# Design review: a minibinder against a Rhodospirillales BLUF domain-containing protein

The binder covers an exposed β-strand edge, a neighbouring helix and a stretch of loops rich in aromatic and aliphatic residues. This surface belongs to a BLUF domain-containing protein from Rhodospirillales, of which the sequence here may be a single domain. All structures are computed rather than measured, and each effect on binding is a judgement drawn from how a prediction rates the interface.

Target sequence: MFKFILYISKVSEQCDDRQMTNILVTSRSNNARNAVTGMLVRSDSAFLQYIEGSEETIDKLFWTIERDKRHHSVKTITDGLIEDRVFFDWEMGFANEANLQPLQWKWQLDKISMFSLADNASDCLDFVKAFLATPDLAHNLPAT

Starting binder, 64 residues: MKREDFTLLLTGLAFQKGRDILKVLFKHKNGKEYLYAFELKPGEPVTEELIEEVFDAGVEAANQ

The binder's first strand pairs with the target's backbone at Gly38, Leu40 and Arg42, while its second and third strands mainly meet the loops. Each candidate is made from, and compared with, the best design so far, called the baseline.

## Leu35 to Ala

Replacing Leu35 with Ala in the binder's third strand leaves predicted affinity about the same. Leucine rests against target Leu103 and Phe131 and makes a backbone hydrogen bond with Gln101, whereas alanine only grazes Leu103. The binder shifts and sheds neighbouring contacts too, so the contacts do not explain the tolerance. The baseline keeps Leu35.

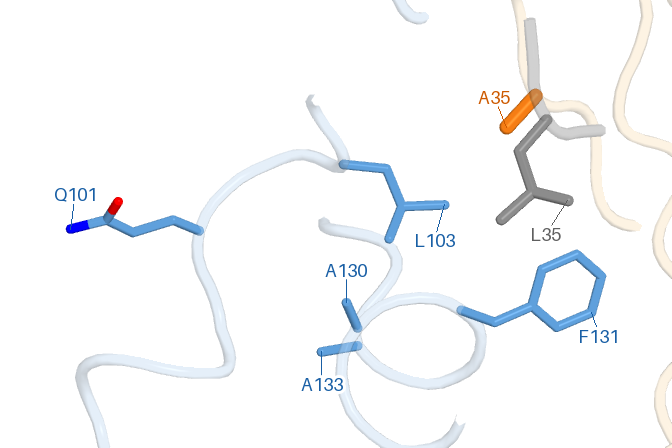
Binder Leu35 (gray) to Ala (orange), with target residues in blue, including Gln101, Leu103 and Phe131. Dashes in these pictures mark polar contacts in a single prediction; the text goes by what most predictions agree on, which may be fewer bonds.

## Asp20 to Ala and Ala61 to Gly

With Asp20 to Ala and Ala61 to Gly, the modelled interface deteriorates sharply. In the baseline, second-strand Asp20 forms a salt bridge with target Arg28, and helical Ala61 touches target Leu100. The candidate cannot be placed reliably and is dropped. The lost charge, a helix loosened by glycine, or both could be responsible.

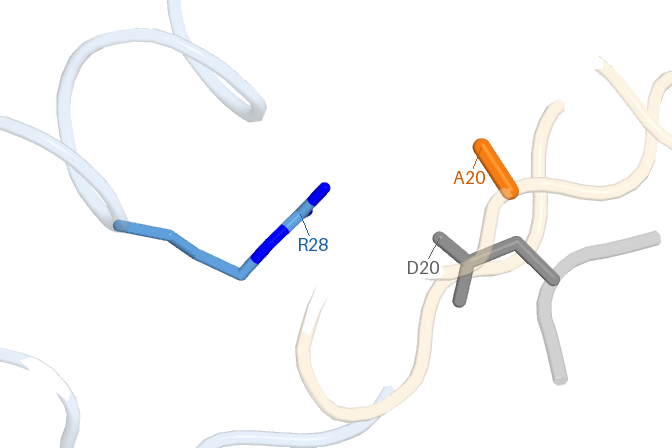
Binder Asp20 to Ala beside target Arg28.

## Gln16 to Gly

Gln16 to Gly, at the end of the binder's first strand, is predicted to strengthen binding. Glutamine lies against target Phe87 and Trp90; glycine instead hydrogen-bonds through its backbone to target Asn31. Binder Ala14 now reaches target Trp90, and binder Ile21 reaches target Met92. Removing the side chain may let the strand settle more closely. Gly16 joins the baseline.

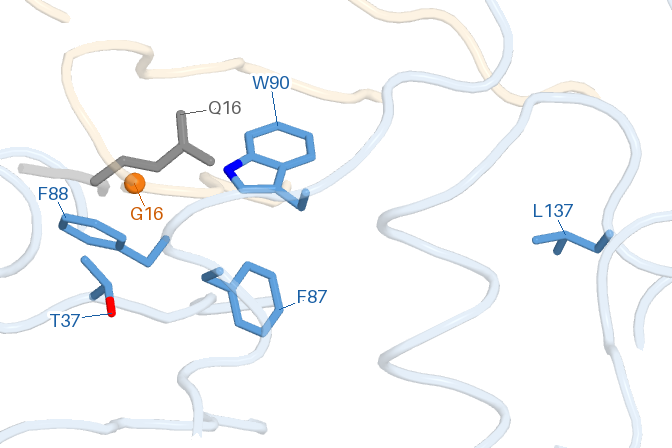
Binder Gln16 to Gly near target Thr37, Phe87, Phe88 and Trp90.

## Glu33 to Trp

Predicted affinity falls with Glu33 to Trp in the third strand. In the current baseline, glutamate only brushes the target loop from Trp105 to Asp110. Tryptophan contacts target Gln104, Leu109 and Asp110 and adds a backbone hydrogen bond to Gln104. However, binder Tyr36 leaves target Leu100, and binder Glu48 approaches the like-charged target Asp17. These costs may outweigh the local gain, and Glu33 stays.

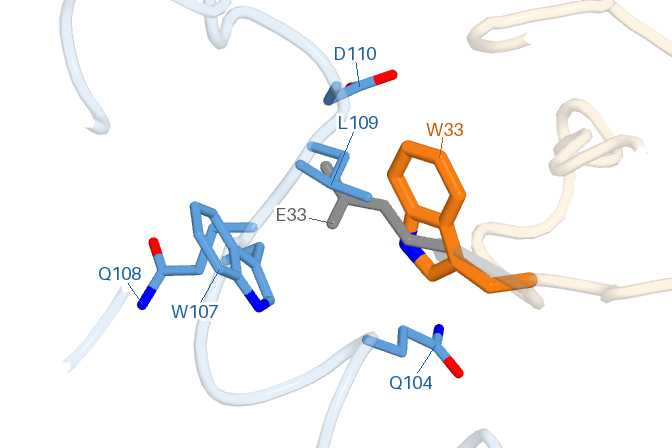
Binder Glu33 to Trp near target Gln104, Leu109 and Asp110.

## Ala14 to Ile and Glu33 to Gln

Combining Ala14 to Ile with Glu33 to Gln improves the modelled interface. On the first strand, isoleucine retains alanine's contacts with target Phe87 and Trp90 and extends to Leu132, a hydrophobic setting suited to a larger aliphatic group. Binder Gln33 pairs its backbone with target Leu103 and hydrogen-bonds to the backbone of Trp107. It also removes a negative charge near target Asp110. Both replacements are carried forward, though their contributions cannot be separated.

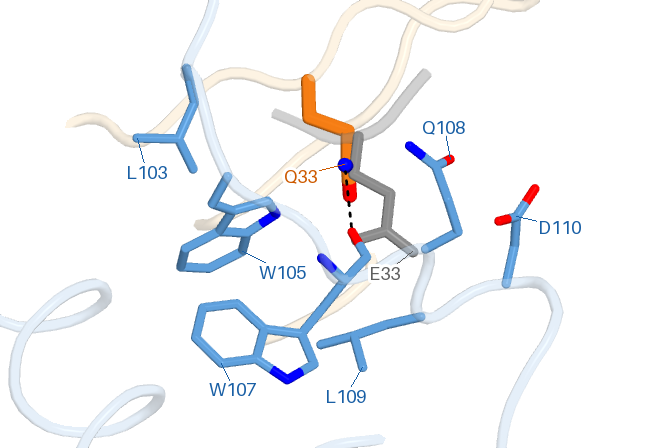
Binder Glu33 to Gln near target Leu103, Trp107 and Asp110.

## Asp20 to Glu

Asp20 to Glu makes little difference to predicted binding. Both binder residues lie against target Arg28 and form a salt bridge with it, suggesting that either length works while the charge is preserved. Binder Ile14 gains contact with target Phe131 without evident benefit. The baseline retains Asp20.

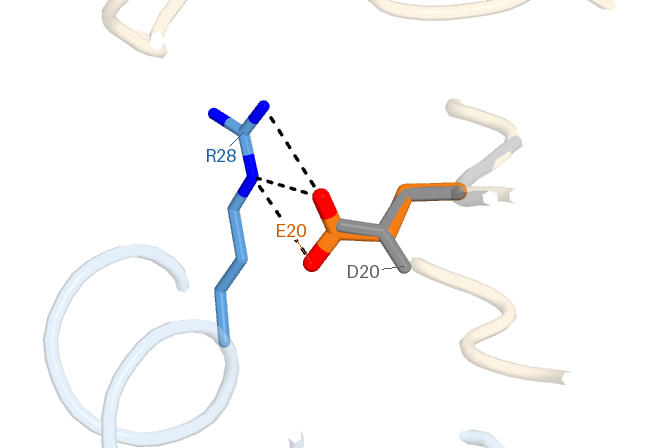
Binder Asp20 to Glu beside target Arg28.

## Leu10 to Ile and Arg19 to Lys

Together, Leu10 to Ile and Arg19 to Lys are predicted to weaken binding greatly. First-strand Leu10 nestles among target Val41, Ser43, Leu109, Met114 and Phe131; isoleucine meets Leu24 instead, in a shifted pose. Second-strand Arg19 only skims target Trp90, Glu91 and Met92, while lysine forms a salt bridge with Glu91. Elsewhere, that strand loses contacts with target Trp105, Asp110 and Leu132. Isoleucine's branching near the backbone may fit leucine's site poorly, or the new salt bridge may favor the shift. Neither replacement is kept.

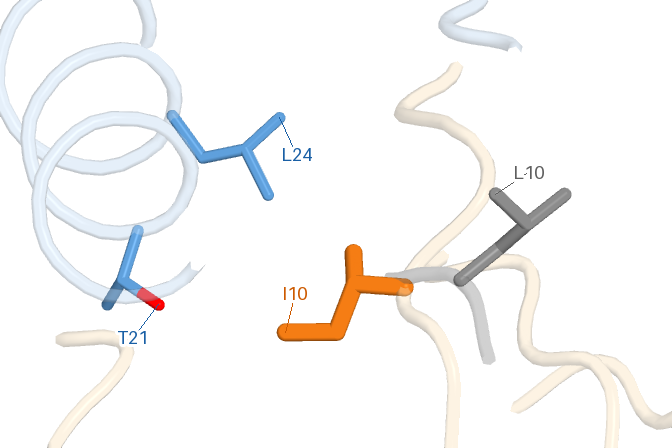
Binder Leu10 to Ile near target Thr21 and Leu24, with the old binder laid onto the new pose.

## Phe15 to Tyr and Phe38 to Tyr

With Phe15 to Tyr and Phe38 to Tyr, predicted affinity rises. At first-strand position 15, either ring covers target Val36 through Met39, and the backbone pairs with Gly38. Tyrosine exchanges a contact with target Asn31 for Ser27 and adds a hydrogen bond to Gln49, a suitable partner for its hydroxyl. Third-strand position 38 has no consistent target contact in either form, making Tyr15 the likelier contributor, though this is not isolated. Both enter the baseline.

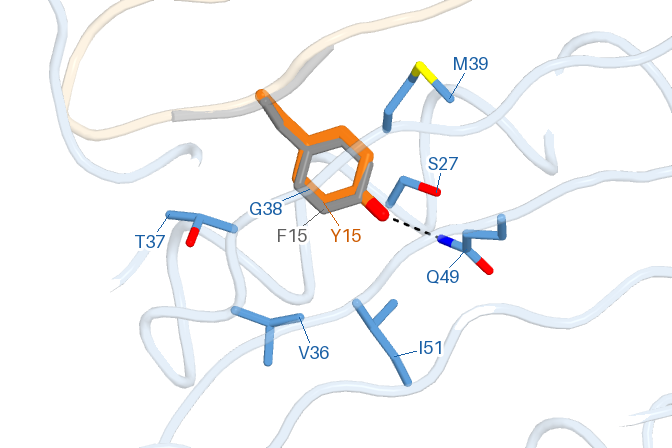
Binder Phe15 to Tyr near target Ser27, Gly38, Met39 and Gln49.

## Leu13 to Ala

The modelled interface deteriorates with Leu13 to Ala in the first strand. Alanine preserves the backbone pairing with target Leu40 and the contact with Leu24, but no longer reaches Arg28. Binder Leu10, Thr11 and Ile14 also lose contacts, despite gains elsewhere. Leucine probably braces the strand against the target helix, and it remains in the baseline.

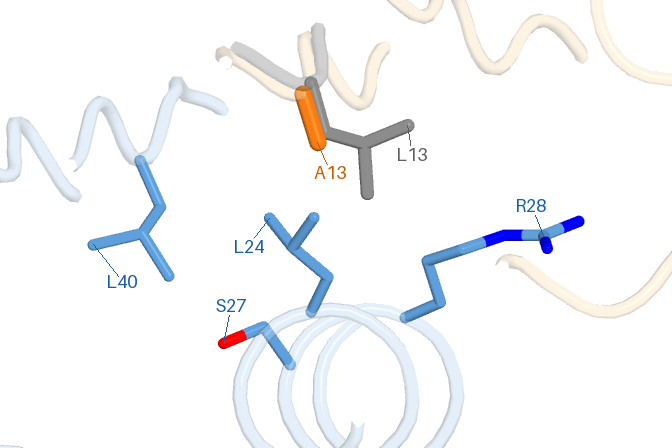
Binder Leu13 to Ala near target Leu24, Arg28 and Leu40.

## Leu13 to Ala and Lys27 to Arg

When Leu13 to Ala is paired with Lys27 to Arg, predicted affinity falls steeply. Binder Ala13 keeps its backbone bond to target Leu40 but touches neither Leu24 nor Arg28. On the second strand, arginine retains lysine's salt bridge with target Asp110 without the accompanying packing. The loss exceeds that from Ala13 alone, suggesting that arginine adds a cost in this setting. The baseline stands.

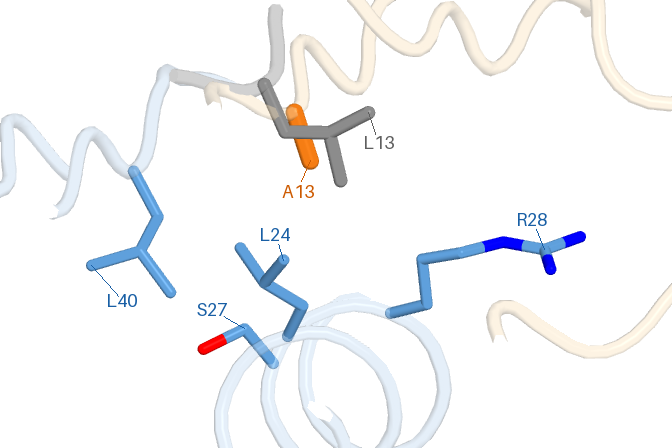
Binder Leu13 to Ala with target Leu24, Ser27, Arg28 and Leu40.

## Arg19 to Ile and Lys23 to Val

Arg19 to Ile with Lys23 to Val is predicted to weaken binding severely. In the baseline's second strand, Arg19 leans on target Trp90 and hydrogen-bonds to its backbone. Binder Lys23 does the same at target Phe131 and also bonds to the backbone of Leu132. Short hydrocarbon side chains cannot supply these bonds, which may explain why the candidate finds no dependable binding position. Both basic residues stay.

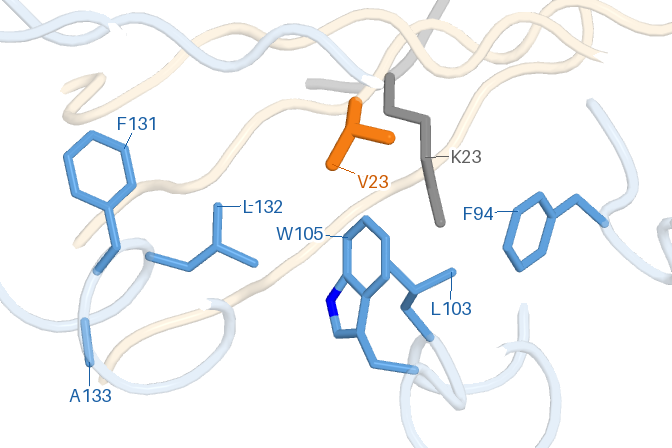
Binder Lys23 to Val near target Phe94, Phe131 and Leu132.

## Tyr15 to Phe and Gln33 to Glu

Reverting Tyr15 to Phe and Gln33 to Glu lowers predicted affinity. Both binder positions keep their backbone pairing. Phenylalanine, however, loses the hydrogen bond to target Gln49, and glutamate loses those to the backbone of target Trp107 and Leu109, along with a contact at Gln108. Each replacement removes a hydrogen-bond donor, a plausible reason for the decline. Neither is adopted.

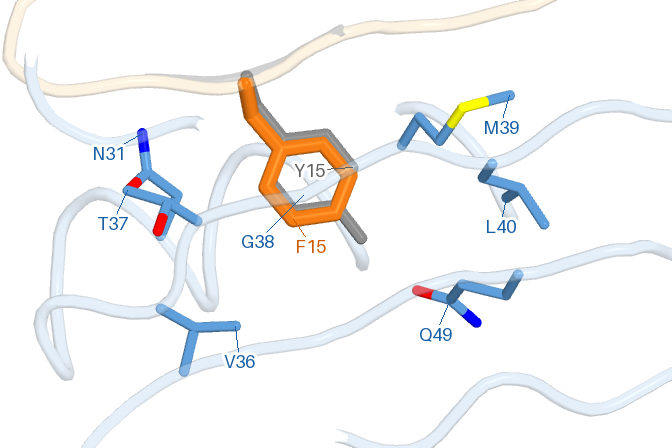
Binder Tyr15 to Phe near target Asn31, Gly38 and Gln49.

## Thr11 to Asp

Thr11 to Asp makes the modelled interface deteriorate drastically. First-strand threonine pairs its backbone with target Arg42 and rests against that residue. Although aspartate might seem a natural partner for arginine, the candidate has no trustworthy placement. Aspartate favors β-strands much less than threonine does and may disrupt the pairing. Thr11 is retained.

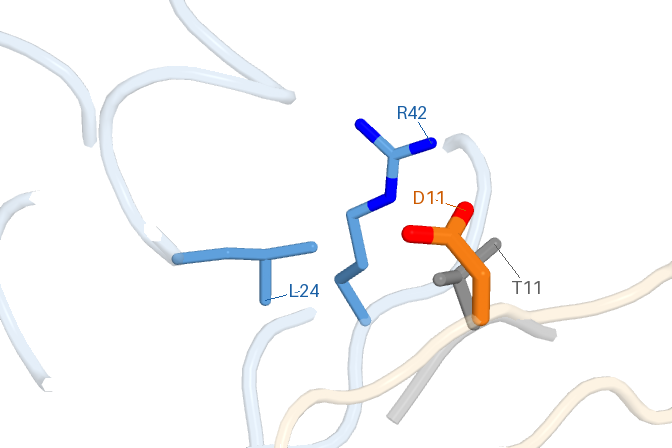
Binder Thr11 to Asp near target Leu24 and Arg42, with the candidate laid onto the baseline's pose.

## Tyr15 to Met and Gln33 to Glu

Tyr15 to Met together with Gln33 to Glu is predicted to weaken binding. Methionine keeps the backbone bond to target Gly38 and touches Arg28, Asn31 and Met39, but gives up Val36, Thr37 and the bond to Gln49. Glutamate touches target Trp105 but again lacks the bonds to Trp107 and Leu109. Because Glu33 accompanies both alternatives to Tyr15, it could account for both declines. The baseline is unchanged.

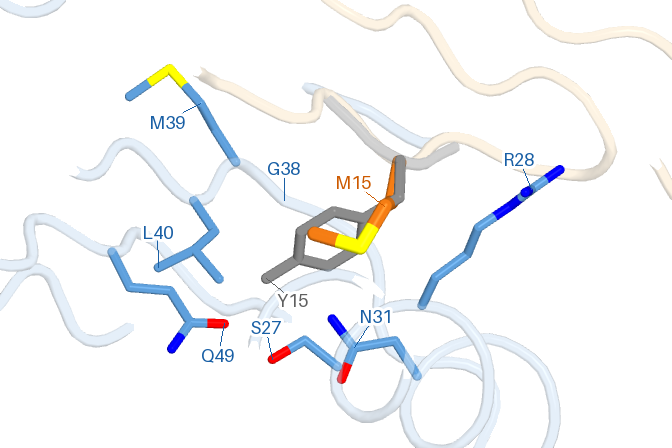
Binder Tyr15 to Met near target Arg28, Asn31, Met39 and Gln49.

## Lys32 to Asp

Predicted affinity holds roughly steady with Lys32 to Asp in the third strand. Either residue touches target Pro102 and neither forms a salt bridge with the target, so charge seems to matter little here. Lys32 remains.

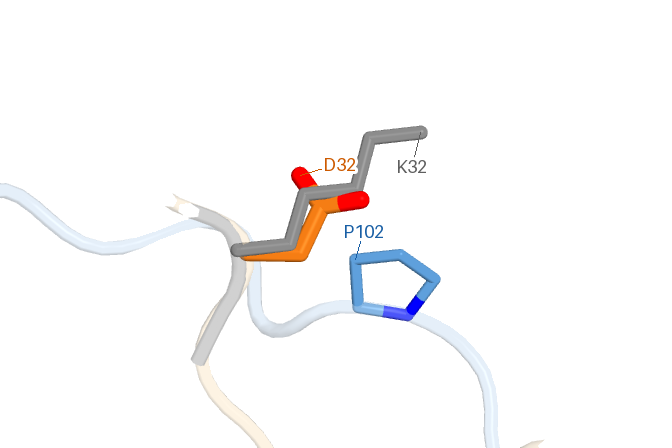
Binder Lys32 to Asp beside target Pro102.

## Gly16 to Phe and Tyr36 to Leu

With Gly16 to Phe and Tyr36 to Leu, predicted affinity falls a long way. Phenylalanine meets target Phe87, Phe88 and Trp90 but forfeits glycine's backbone bond to Asn31, and nearby binder Ile14 loses target Phe94. In the third strand, leucine keeps tyrosine's contact with target Leu100 but loses Asn96. Bulk at binder position 16 may unsettle the first strand, consistent with glycine's advantage over glutamine, though Leu36 could also contribute. Neither is carried forward.

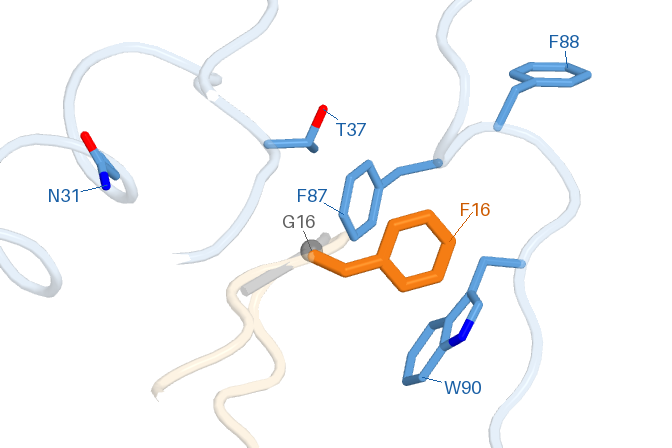
Binder Gly16 to Phe near target Asn31, Phe87, Phe88 and Trp90.

## The resulting design and what the target favors

The best design carries Ala14 to Ile, Phe15 to Tyr, Gln16 to Gly, Glu33 to Gln and Phe38 to Tyr. Its interface is confidently modelled, and its predicted binding is far stronger than that of the starting binder.

Final binder: MKREDFTLLLTGLIYGKGRDILKVLFKHKNGKQYLYAYELKPGEPVTEELIEEVFDAGVEAANQ

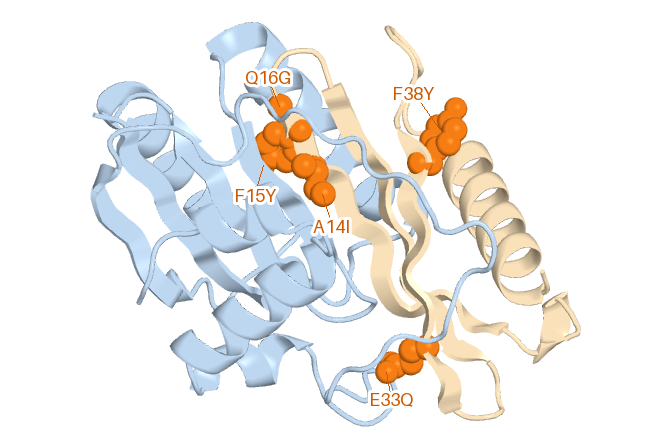
The final complex, with the target pale blue, the binder pale orange and side chains that differ from the start as orange spheres.

The predictions favor a first strand that pairs with the target's edge from Gly38 to Arg42. Single replacements support strand-forming Thr11, a substantial hydrophobic residue at binder position 13 and glycine at 16. Paired replacements point less directly to Leu10 and Ile14 for the hydrophobic sites, and to Tyr15 for a ring that can also bond to target Gln49.

Around that strand, paired replacements suggest an acidic residue at binder position 20, opposite target Arg28, where Asp and Glu fare alike. They also favor Lys27 opposite target Asp110, and the donors Arg19, Lys23 and Gln33 facing the target's exposed backbone. Binder positions 32 and 35 tolerate the replacements tried.

The predictions argue against aspartate at binder position 11, alanine at 13 and tryptophan at 33, and probably against bulk at 16 or stripping polar groups from the second strand. Extra aromatic contact with the target's loops does not by itself raise predicted affinity.